Substitutions in an antibody Fv against a PLAT domain-containing protein

A lysine on one strand of the target, a PLAT domain-containing protein, offers a binder several kinds of chemistry at once: a charged tip, a hydrocarbon stem and a backbone open to hydrogen bonding. The starting antibody Fv meets it with its light chain. Every effect on binding described here is computed rather than measured, as is every structure.

Target, possibly one domain of the protein: MKIEFIKNIQFTKLVKADGQLREFNFRKISGSKEGLFSVDVSDDRGNRKMFKMAKSENSWKIVGEEPLPDWIYKNESIFNELIEEELKING

Starting design: VH: QVQLVQSGAEVKKPGASVKVSCKASGYTFTGSMMHWVRQAPGQGLEWMGRINPYNGDTKYAPRLQDRVTMTRDTSTSTVYMELSSLRSEDTAVYYCARMFFDNKDYWGQGTTVTVSS VL: DVVMTQSPLSLPVTLGQPASISCKSSQSLKNLQGLTLLNWFQQRPGQSPRRLIYEASNRDSGVPDRFSGSGSGTDFTLKISRVEAEDVGVYYCMQILQPPYTFGQGTRLEIK

This is the structural model for those sequences.
């Protein structure tokens, strides 16, 4: 008999993006095996930008067709590294 | 201009709870984390946790996580910190703060909570 | 937890003279972008804390240029080039690399 603990993985990291230190909030989507994070961040006007990241070809990539500001796309590799670091600690 | 205005001083007995409010104005309330920091008399600063006012997600200091609850009301731009099972060691000034951005930080005026038998 | 250690804890200074406050962290505060996530705060008597320095060396808006921060990795310094009467208070370093975010013990600056 296997006892499984479900980890609620959520974390906030400060990333300088478009000249400003911004709070990126990561949350693993419940029910996904290893496979999906929701991320939110505010722009300069306080508008919420929300996007998802999925693991593809051994790295985490932004998914979806919604346009996002360039400063989110430019930091995709940082978000991948942050997720991978958090999963090593908690995962 | 950004303001963080906190509720007034509280006197509590051990074992009770206290709920401190922090009303924000002058910026987009849901666009910044709200942090809580406390300071016991004559002592240094202790980070208690923070809330994301957009979605209500919280992160608490491990020492306090069993006793602290943070909530928000977006219709009033107000964040709340509730600390339960109060002890005399919880006597402190409690601050809300918005503090990790490149430009200026903002702190509430502080709320004194006194826990005495 | 990242432990932040300040020295000295008490710092009497003659008006017009320089002051220097040390802060050491139990681990590097450098993030993946190479930024040093260390802030300095001032708390004047009877007031809320106020941030002076962010990212180890950047002054906040409205902070006099007699305040400067330096250091990287685990070893940081706040300097006041000429202490003025209004500088009396307690100074804290704070790491913001990872929760729980932690402060140093504070350095009480007084005019002697």
């Amino acid at each position: 008999m296997k006892i499984e603990f479900i980890k609620n993985i959520q974390f906030t990291k400060l990333v300088k993006a478009d000249g400003q230190l911004r709070e990126f909030n990561f949350r693993k989507i419940s029910g996904s095996k290893e496979g999906l994070f929701s991320v939110d961040v505010s722009d300069d006007r306080g508008n919420r930008k929300m996007f998802k990241m999925a693991k593809s070809e051994n790295s985490w990539k932004i998914v979806g067709e919604e346009p996002l500001p360039d400063w989110i796309y430019k930091n995709e590799s940082i978000f991948n590294e942050l997720i991978e670091e958090e999963l090593k600690i908690n995962g | 201009q950004v303001q963080l205005v906190q509720s007034g001083a509280e006197v509590k007995k051990p074992g009770a709870s206290v709920k401190v409010s922090c009303k924000a104005s002058g910026y987009t309330f849901t666009g910044s984390m709200m942090h809580w920091v406390r300071q016991a008399p004559g002592q240094g600063l202790e980070w208690m946790g923070r809330i994301n006012p957009y979605n209500g997600d919280t992160k608490y200091a491990p020492r306090l996580q069993d006793r602290v609850t943070m909530t928000r009301d977006t219709s009033t731009s107000t964040v709340y910190m509730e600390l339960s099972s109060l002890r005399s060691e919880d006597t402190a000034v409690y601050y809300c703060a918005r503090m990790f951005f490149d430009n200026k930080d903002y702190w509430g005026q502080g709320t004194t909570v006194t826990v005495s038998s | 937890d990242v432990v932040m250690t300040q020295s000295p804890l008490s710092l009497p200074v003659t008006l017009g003279q320089p002051a220097s406050i040390s802060c050491k962290s139990s681990q590097s505060l450098k993030n993946l972008q190479g930024l040093t996530l260390l802030n300095w705060f001032q708390q004047r008597p009877g007031q809320s804390p106020r941030r002076l320095i962010y990212e180890a060396s950047n002054r906040d808006s409205g902070v006099p240029d007699r305040f400067s921060g330096s250091g990287s990795g685990t070893d940081f310094t706040l300097k006041i080039s000429r202490v003025e009467a209004e500088d009396v208070g307690v100074y804290y370093c704070m790491q913001i690399l990872q929760p729980p975010y932690t402060f140093g013990q504070g350095t009480r600056l007084e005019i002697k």

Binder residues carry H: for the heavy chain or L: for the light chain, and target residues, such as that lysine, K16, have no prefix. Numbering is sequential along each chain. Each step is made on the best design so far and compared with it.

What does L:Y101T do in CDR-L3?

Result: The modelled interaction is about the same, and the substitution is not kept. The tyrosine only grazes T12 and threonine finds no steady partner, so the ring seems to contribute little.

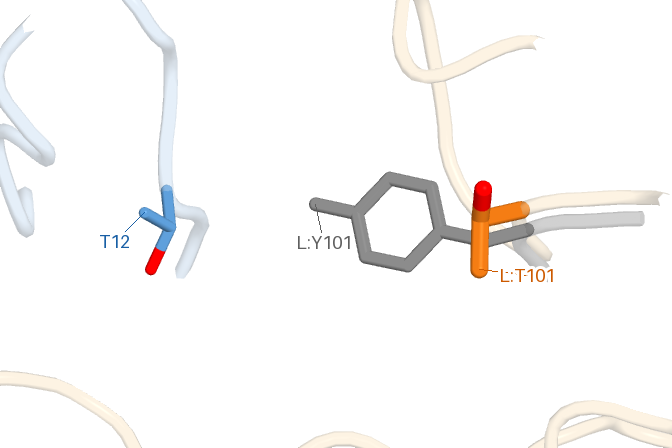
L:Y101T near T12, with the old side chain in gray, the new one in orange and the target in blue. In every panel, a dashed line is a polar contact in that particular model; a bond that most other predictions lack is treated as absent in the text.

What follows from H:S32R in CDR-H1?

Result: The modelled interaction hardly changes, so serine stays. A faint contact with E23 gives way to faint ones with D43 and D44, without a salt bridge. Elsewhere L:Q33 gains I78, while H:T58 loses its hydrogen bond to Q10 and H:D102 loses its hold on L21.

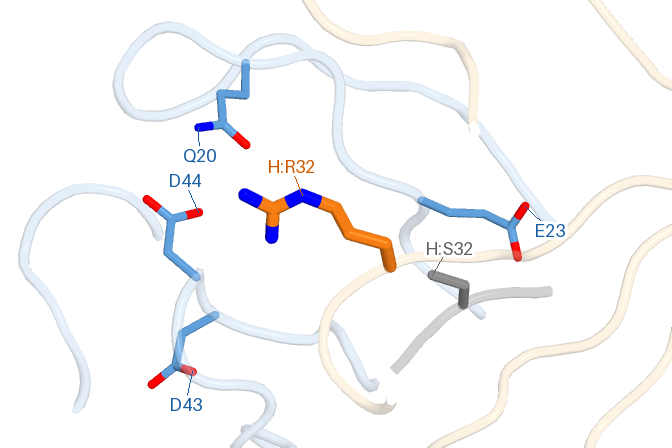
H:S32R with Q20, E23, D43 and D44.

What happens when L:Q33N shortens a side chain in CDR-L1?

Result: The modelled interaction gets far weaker, and glutamine stays. It lies against V15 and K16 and hydrogen-bonds to the K16 backbone, whereas the variant cannot be placed reliably on the target. Asparagine has the same amide on a chain one carbon shorter, which suggests that reach matters.

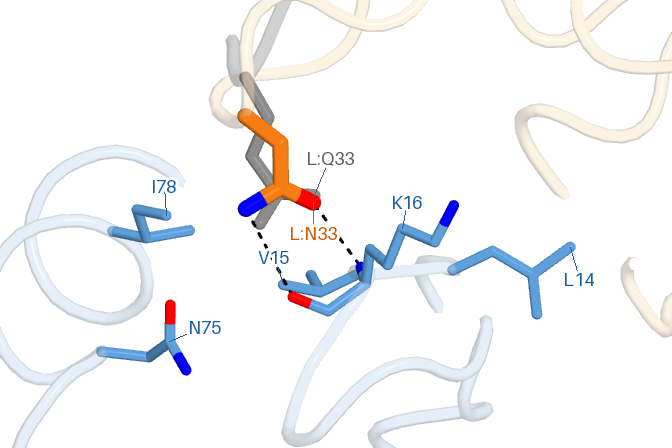
L:Q33N with V15, K16, N75 and I78.

How does L:Q33P fare?

Result: Proline makes the modelled interaction much weaker and is dropped. No dependable binding arrangement emerges. Proline cannot supply glutamine's side-chain hydrogen bond to K16, and it may also distort the loop.

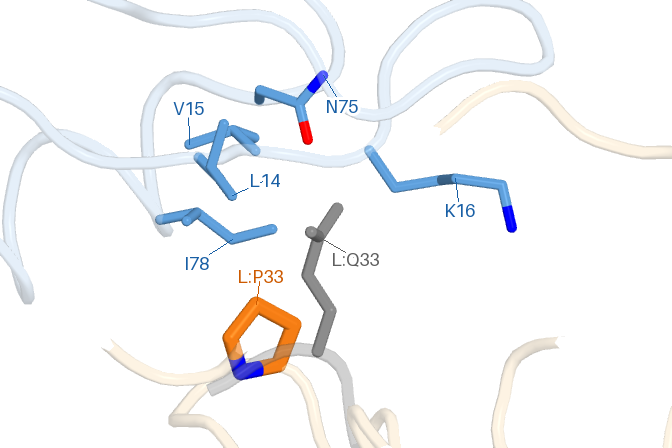
L:Q33P with L14, V15 and K16.

What about the longer, positively charged side chain of L:Q33R?

Result: Again the modelled interaction is far weaker, and glutamine remains. The variant's position on the target is uncertain. Arginine can donate hydrogen bonds, but its length, or its charge beside K16, may not fit.

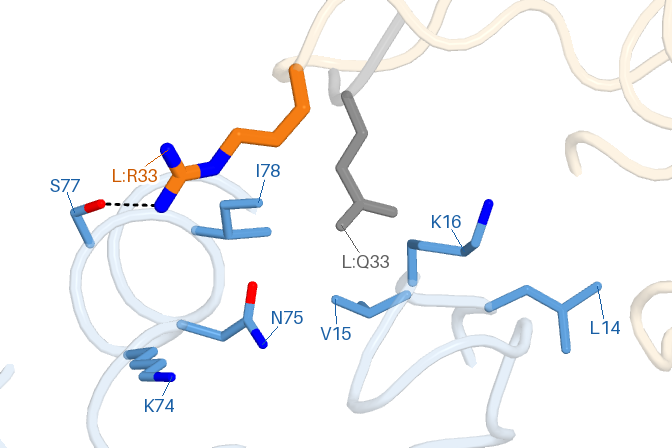
L:Q33R with V15, K16, K74 and I78.

What do L:Q33Y and L:L35K do together in CDR-L1?

Result: The pair greatly weakens the modelled interaction and is discarded. Both original residues rest on K16, and the variant yields no trustworthy contacts. A bulky ring or a lysine facing a lysine could be responsible, but this step cannot separate them.

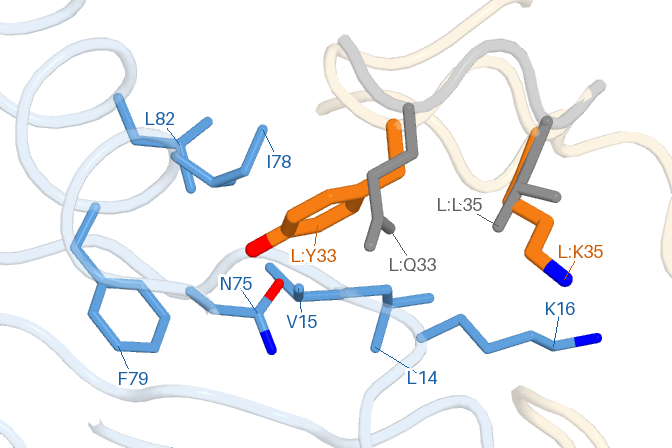
L:Q33Y and L:L35K, laid onto the earlier design's pose, with V15, K16 and I78.

What if H:N55I and H:D57L make CDR-H2 more hydrophobic?

Result: The modelled interaction holds level, and neither is kept. Asparagine only brushes D40, while isoleucine lies against R48; aspartate rests on Q10, while leucine scarcely reaches N25. Gains elsewhere, including a salt bridge from H:R50 to E23, may offset lost hydrogen bonds to S42 and Q10.

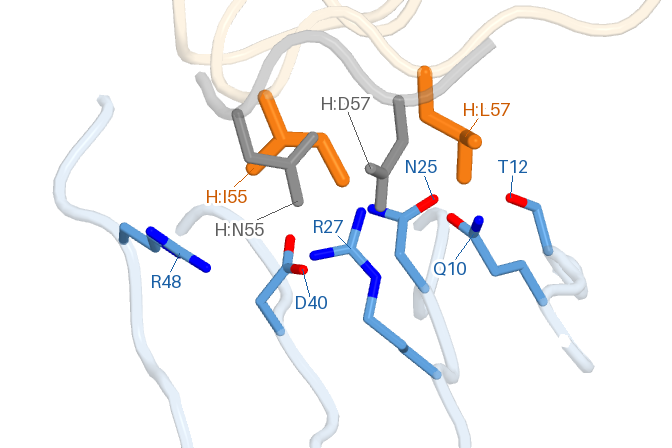
H:N55I and H:D57L with Q10, N25, D40 and R48.

What comes of adding a negative charge to CDR-L1 with L:N31D?

Result: There is no clear change in the modelled interaction, so asparagine stays. Its slight contact with L14 disappears. Elsewhere H:F101 gains G46 and H:D102 lets go of L21.

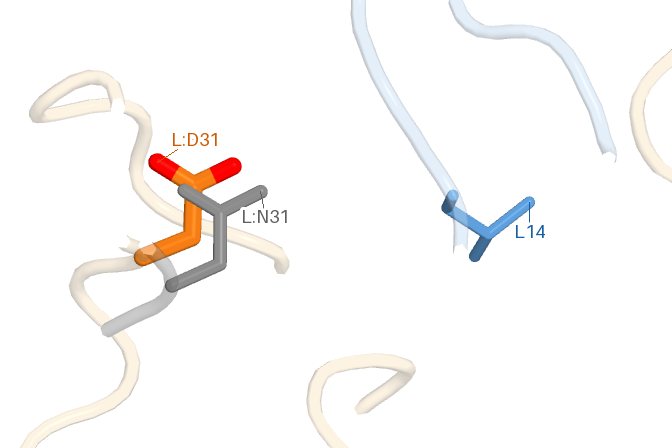
L:N31D with L14.

How does the design respond to L:Q33W?

Result: The modelled interaction becomes far weaker, and tryptophan is rejected. No reliable placement replaces glutamine's contacts with V15 and K16. Since shorter, rigid, charged and bulky replacements all fare badly, this spot probably needs both glutamine's length and its amide.

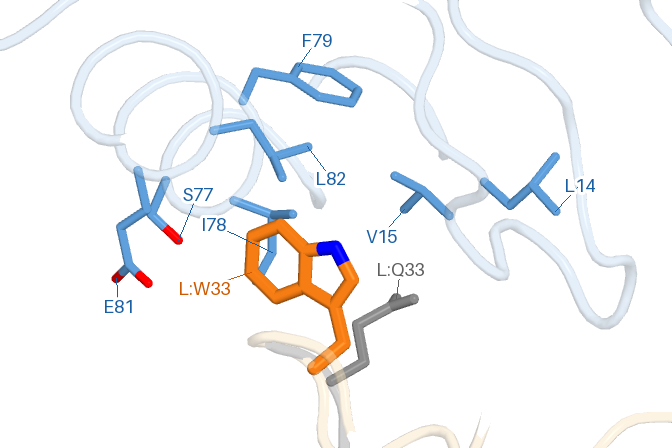
L:Q33W, laid onto the earlier design's pose, with V15, I78 and L82.

What does H:D102I do in CDR-H3?

Result: It weakens the modelled interaction, so aspartate stays. Isoleucine still touches Q20 but loses both the packing on L21 and the hydrogen bond to its backbone, although H:H35 gains a bond to E23. H:S32R and L:N31D lose those L21 contacts without penalty, so that loss alone is no explanation. Aspartate's charge may matter.

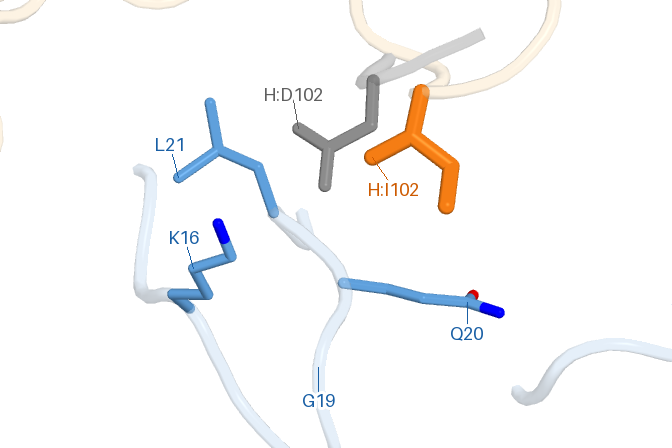
H:D102I with K16, Q20 and L21.

What happens when H:M33L in CDR-H1 is combined with H:F101D in CDR-H3?

Result: The modelled interaction gets stronger, and both are carried forward. Methionine touches T12, E23 and N25, whereas leucine keeps only E23. Phenylalanine barely reaches E23, whereas aspartate lies against Q20 and hydrogen-bonds to it. The binder shifts: H:R50 forms a salt bridge with E23 and L:Q33 reaches N75 and I78, while hydrogen bonds to S42 and Q10 are lost. Neither substitution can be credited alone.

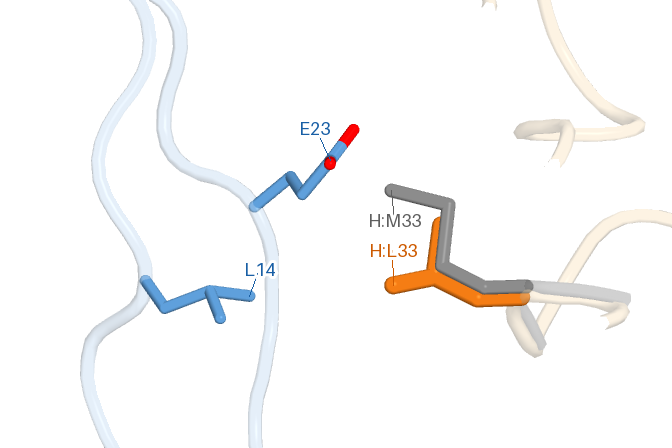
H:M33L with L14 and E23, the old binder laid onto the new pose.

What is the effect of removing a CDR-H2 ring with H:Y54S?

Result: The modelled interaction roughly matches that of the best design so far, and serine is not adopted. Tyrosine's packing against R48 is exchanged for a hydrogen bond to S42, apparently an even trade.

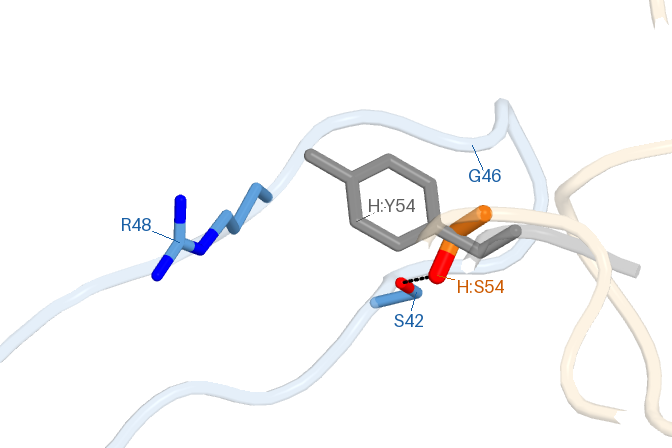
H:Y54S with S42, G46 and R48.

What is the effect of removing the hydroxyl with H:Y54F?

Result: A stronger modelled interaction makes this the best design so far. Phenylalanine keeps the contact with R48 and adds S42. Without its hydroxyl, the ring may settle more comfortably against this surface.

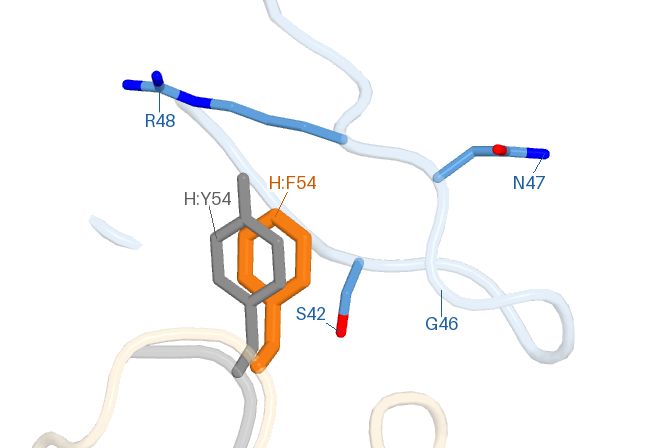
H:Y54F with S42, G46 and R48.

How does H:F54N compare?

Result: The modelled interaction gets weaker, so phenylalanine stays. Asparagine leaves S42 and R48 to touch G46 and hydrogen-bond to its backbone, which seems not to make up for the ring's packing.

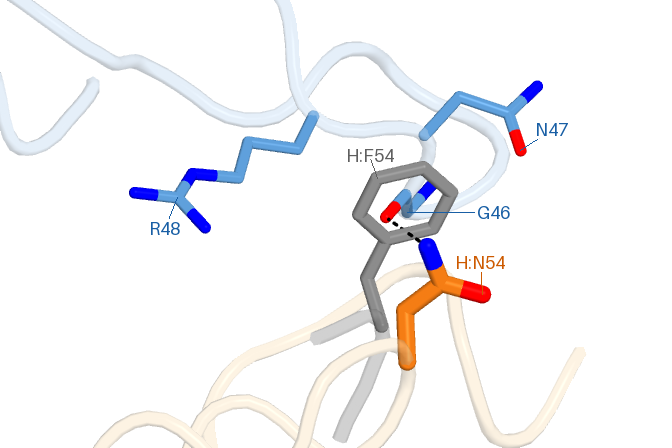
H:F54N with G46, N47 and R48, the old binder laid onto the new pose.

What does L:L35M do in CDR-L1?

Result: The modelled interaction is much weaker, and leucine is retained. Both side chains lie against K16, so the contacts do not explain the drop. Leucine's branched shape may fit better than flexible methionine.

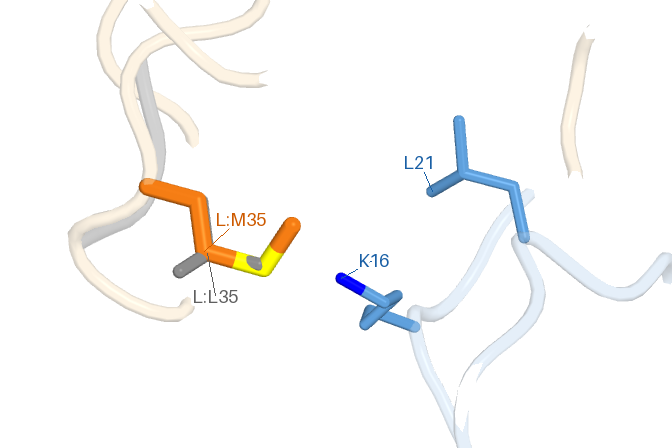
L:L35M with K16 and L21.

What follows when L:I96L moves a side-chain branch in CDR-L3?

Result: The modelled interaction strengthens, and leucine is kept. Isoleucine, which starts on L14, rests on L21 by this stage; leucine returns to L14. The binder shifts, so that the H:G31 backbone hydrogen-bonds to S42 and R48 and H:L33 reaches T12, while H:R50 loses its salt bridge and H:F54 leaves S42. The gain may reflect this wider reseating.

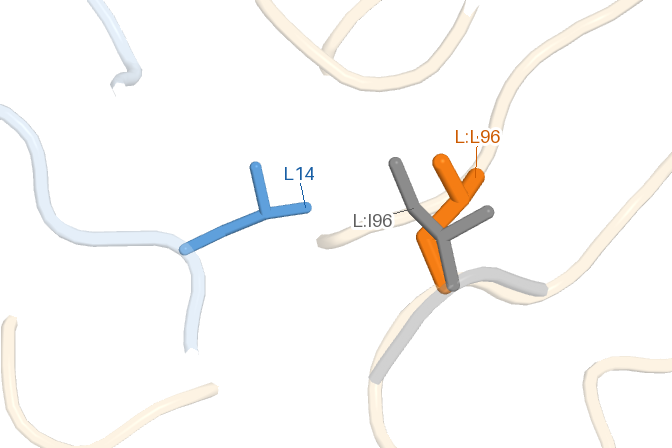
L:I96L with L14, the old binder laid onto the new pose.

The best design overall carries H:M33L, H:Y54F, H:F101D and L:I96L. Its modelled interaction is far stronger than the starting design's, and its interface is predicted with confidence.

Final design: VH: QVQLVQSGAEVKKPGASVKVSCKASGYTFTGSLMHWVRQAPGQGLEWMGRINPFNGDTKYAPRLQDRVTMTRDTSTSTVYMELSSLRSEDTAVYYCARMFDDNKDYWGQGTTVTVSS VL: DVVMTQSPLSLPVTLGQPASISCKSSQSLKNLQGLTLLNWFQQRPGQSPRRLIYEASNRDSGVPDRFSGSGSGTDFTLKISRVEAEDVGVYYCMQLLQPPYTFGQGTRLEIK

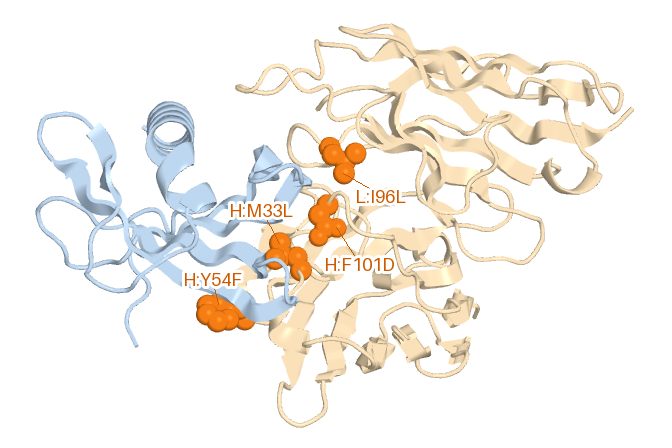
The final complex, with the target in pale blue, the binder in pale orange and the side chains that differ from the start as orange spheres.

Around K16, the predictions favor glutamine at L:33 to reach the backbone and leucine at L:35 to lie alongside. They also favor aspartate over isoleucine at H:102, where it bonds to the L21 backbone and joins L:E55 in pairing with K16's charge. Nearby, hydrophobic side chains cover L14: H:F100, L:L37 and, in preference to isoleucine, L:L96. L:L32 rests on the helix at E81, L82 and E85, though no step tests it.

Across the strands, the predictions favor phenylalanine at H:54, finally seated against D40, R48 and M50. They favor H:L33 and H:D101 as a pair, although that aspartate ends up close to the like-charged E23. The substitutions tried at L:31, L:101, H:32, H:55 and H:57 bring no predicted gain. The main thing to avoid is disturbing the light chain's fit at K16, where even conservative substitutions sharply weaken predicted binding.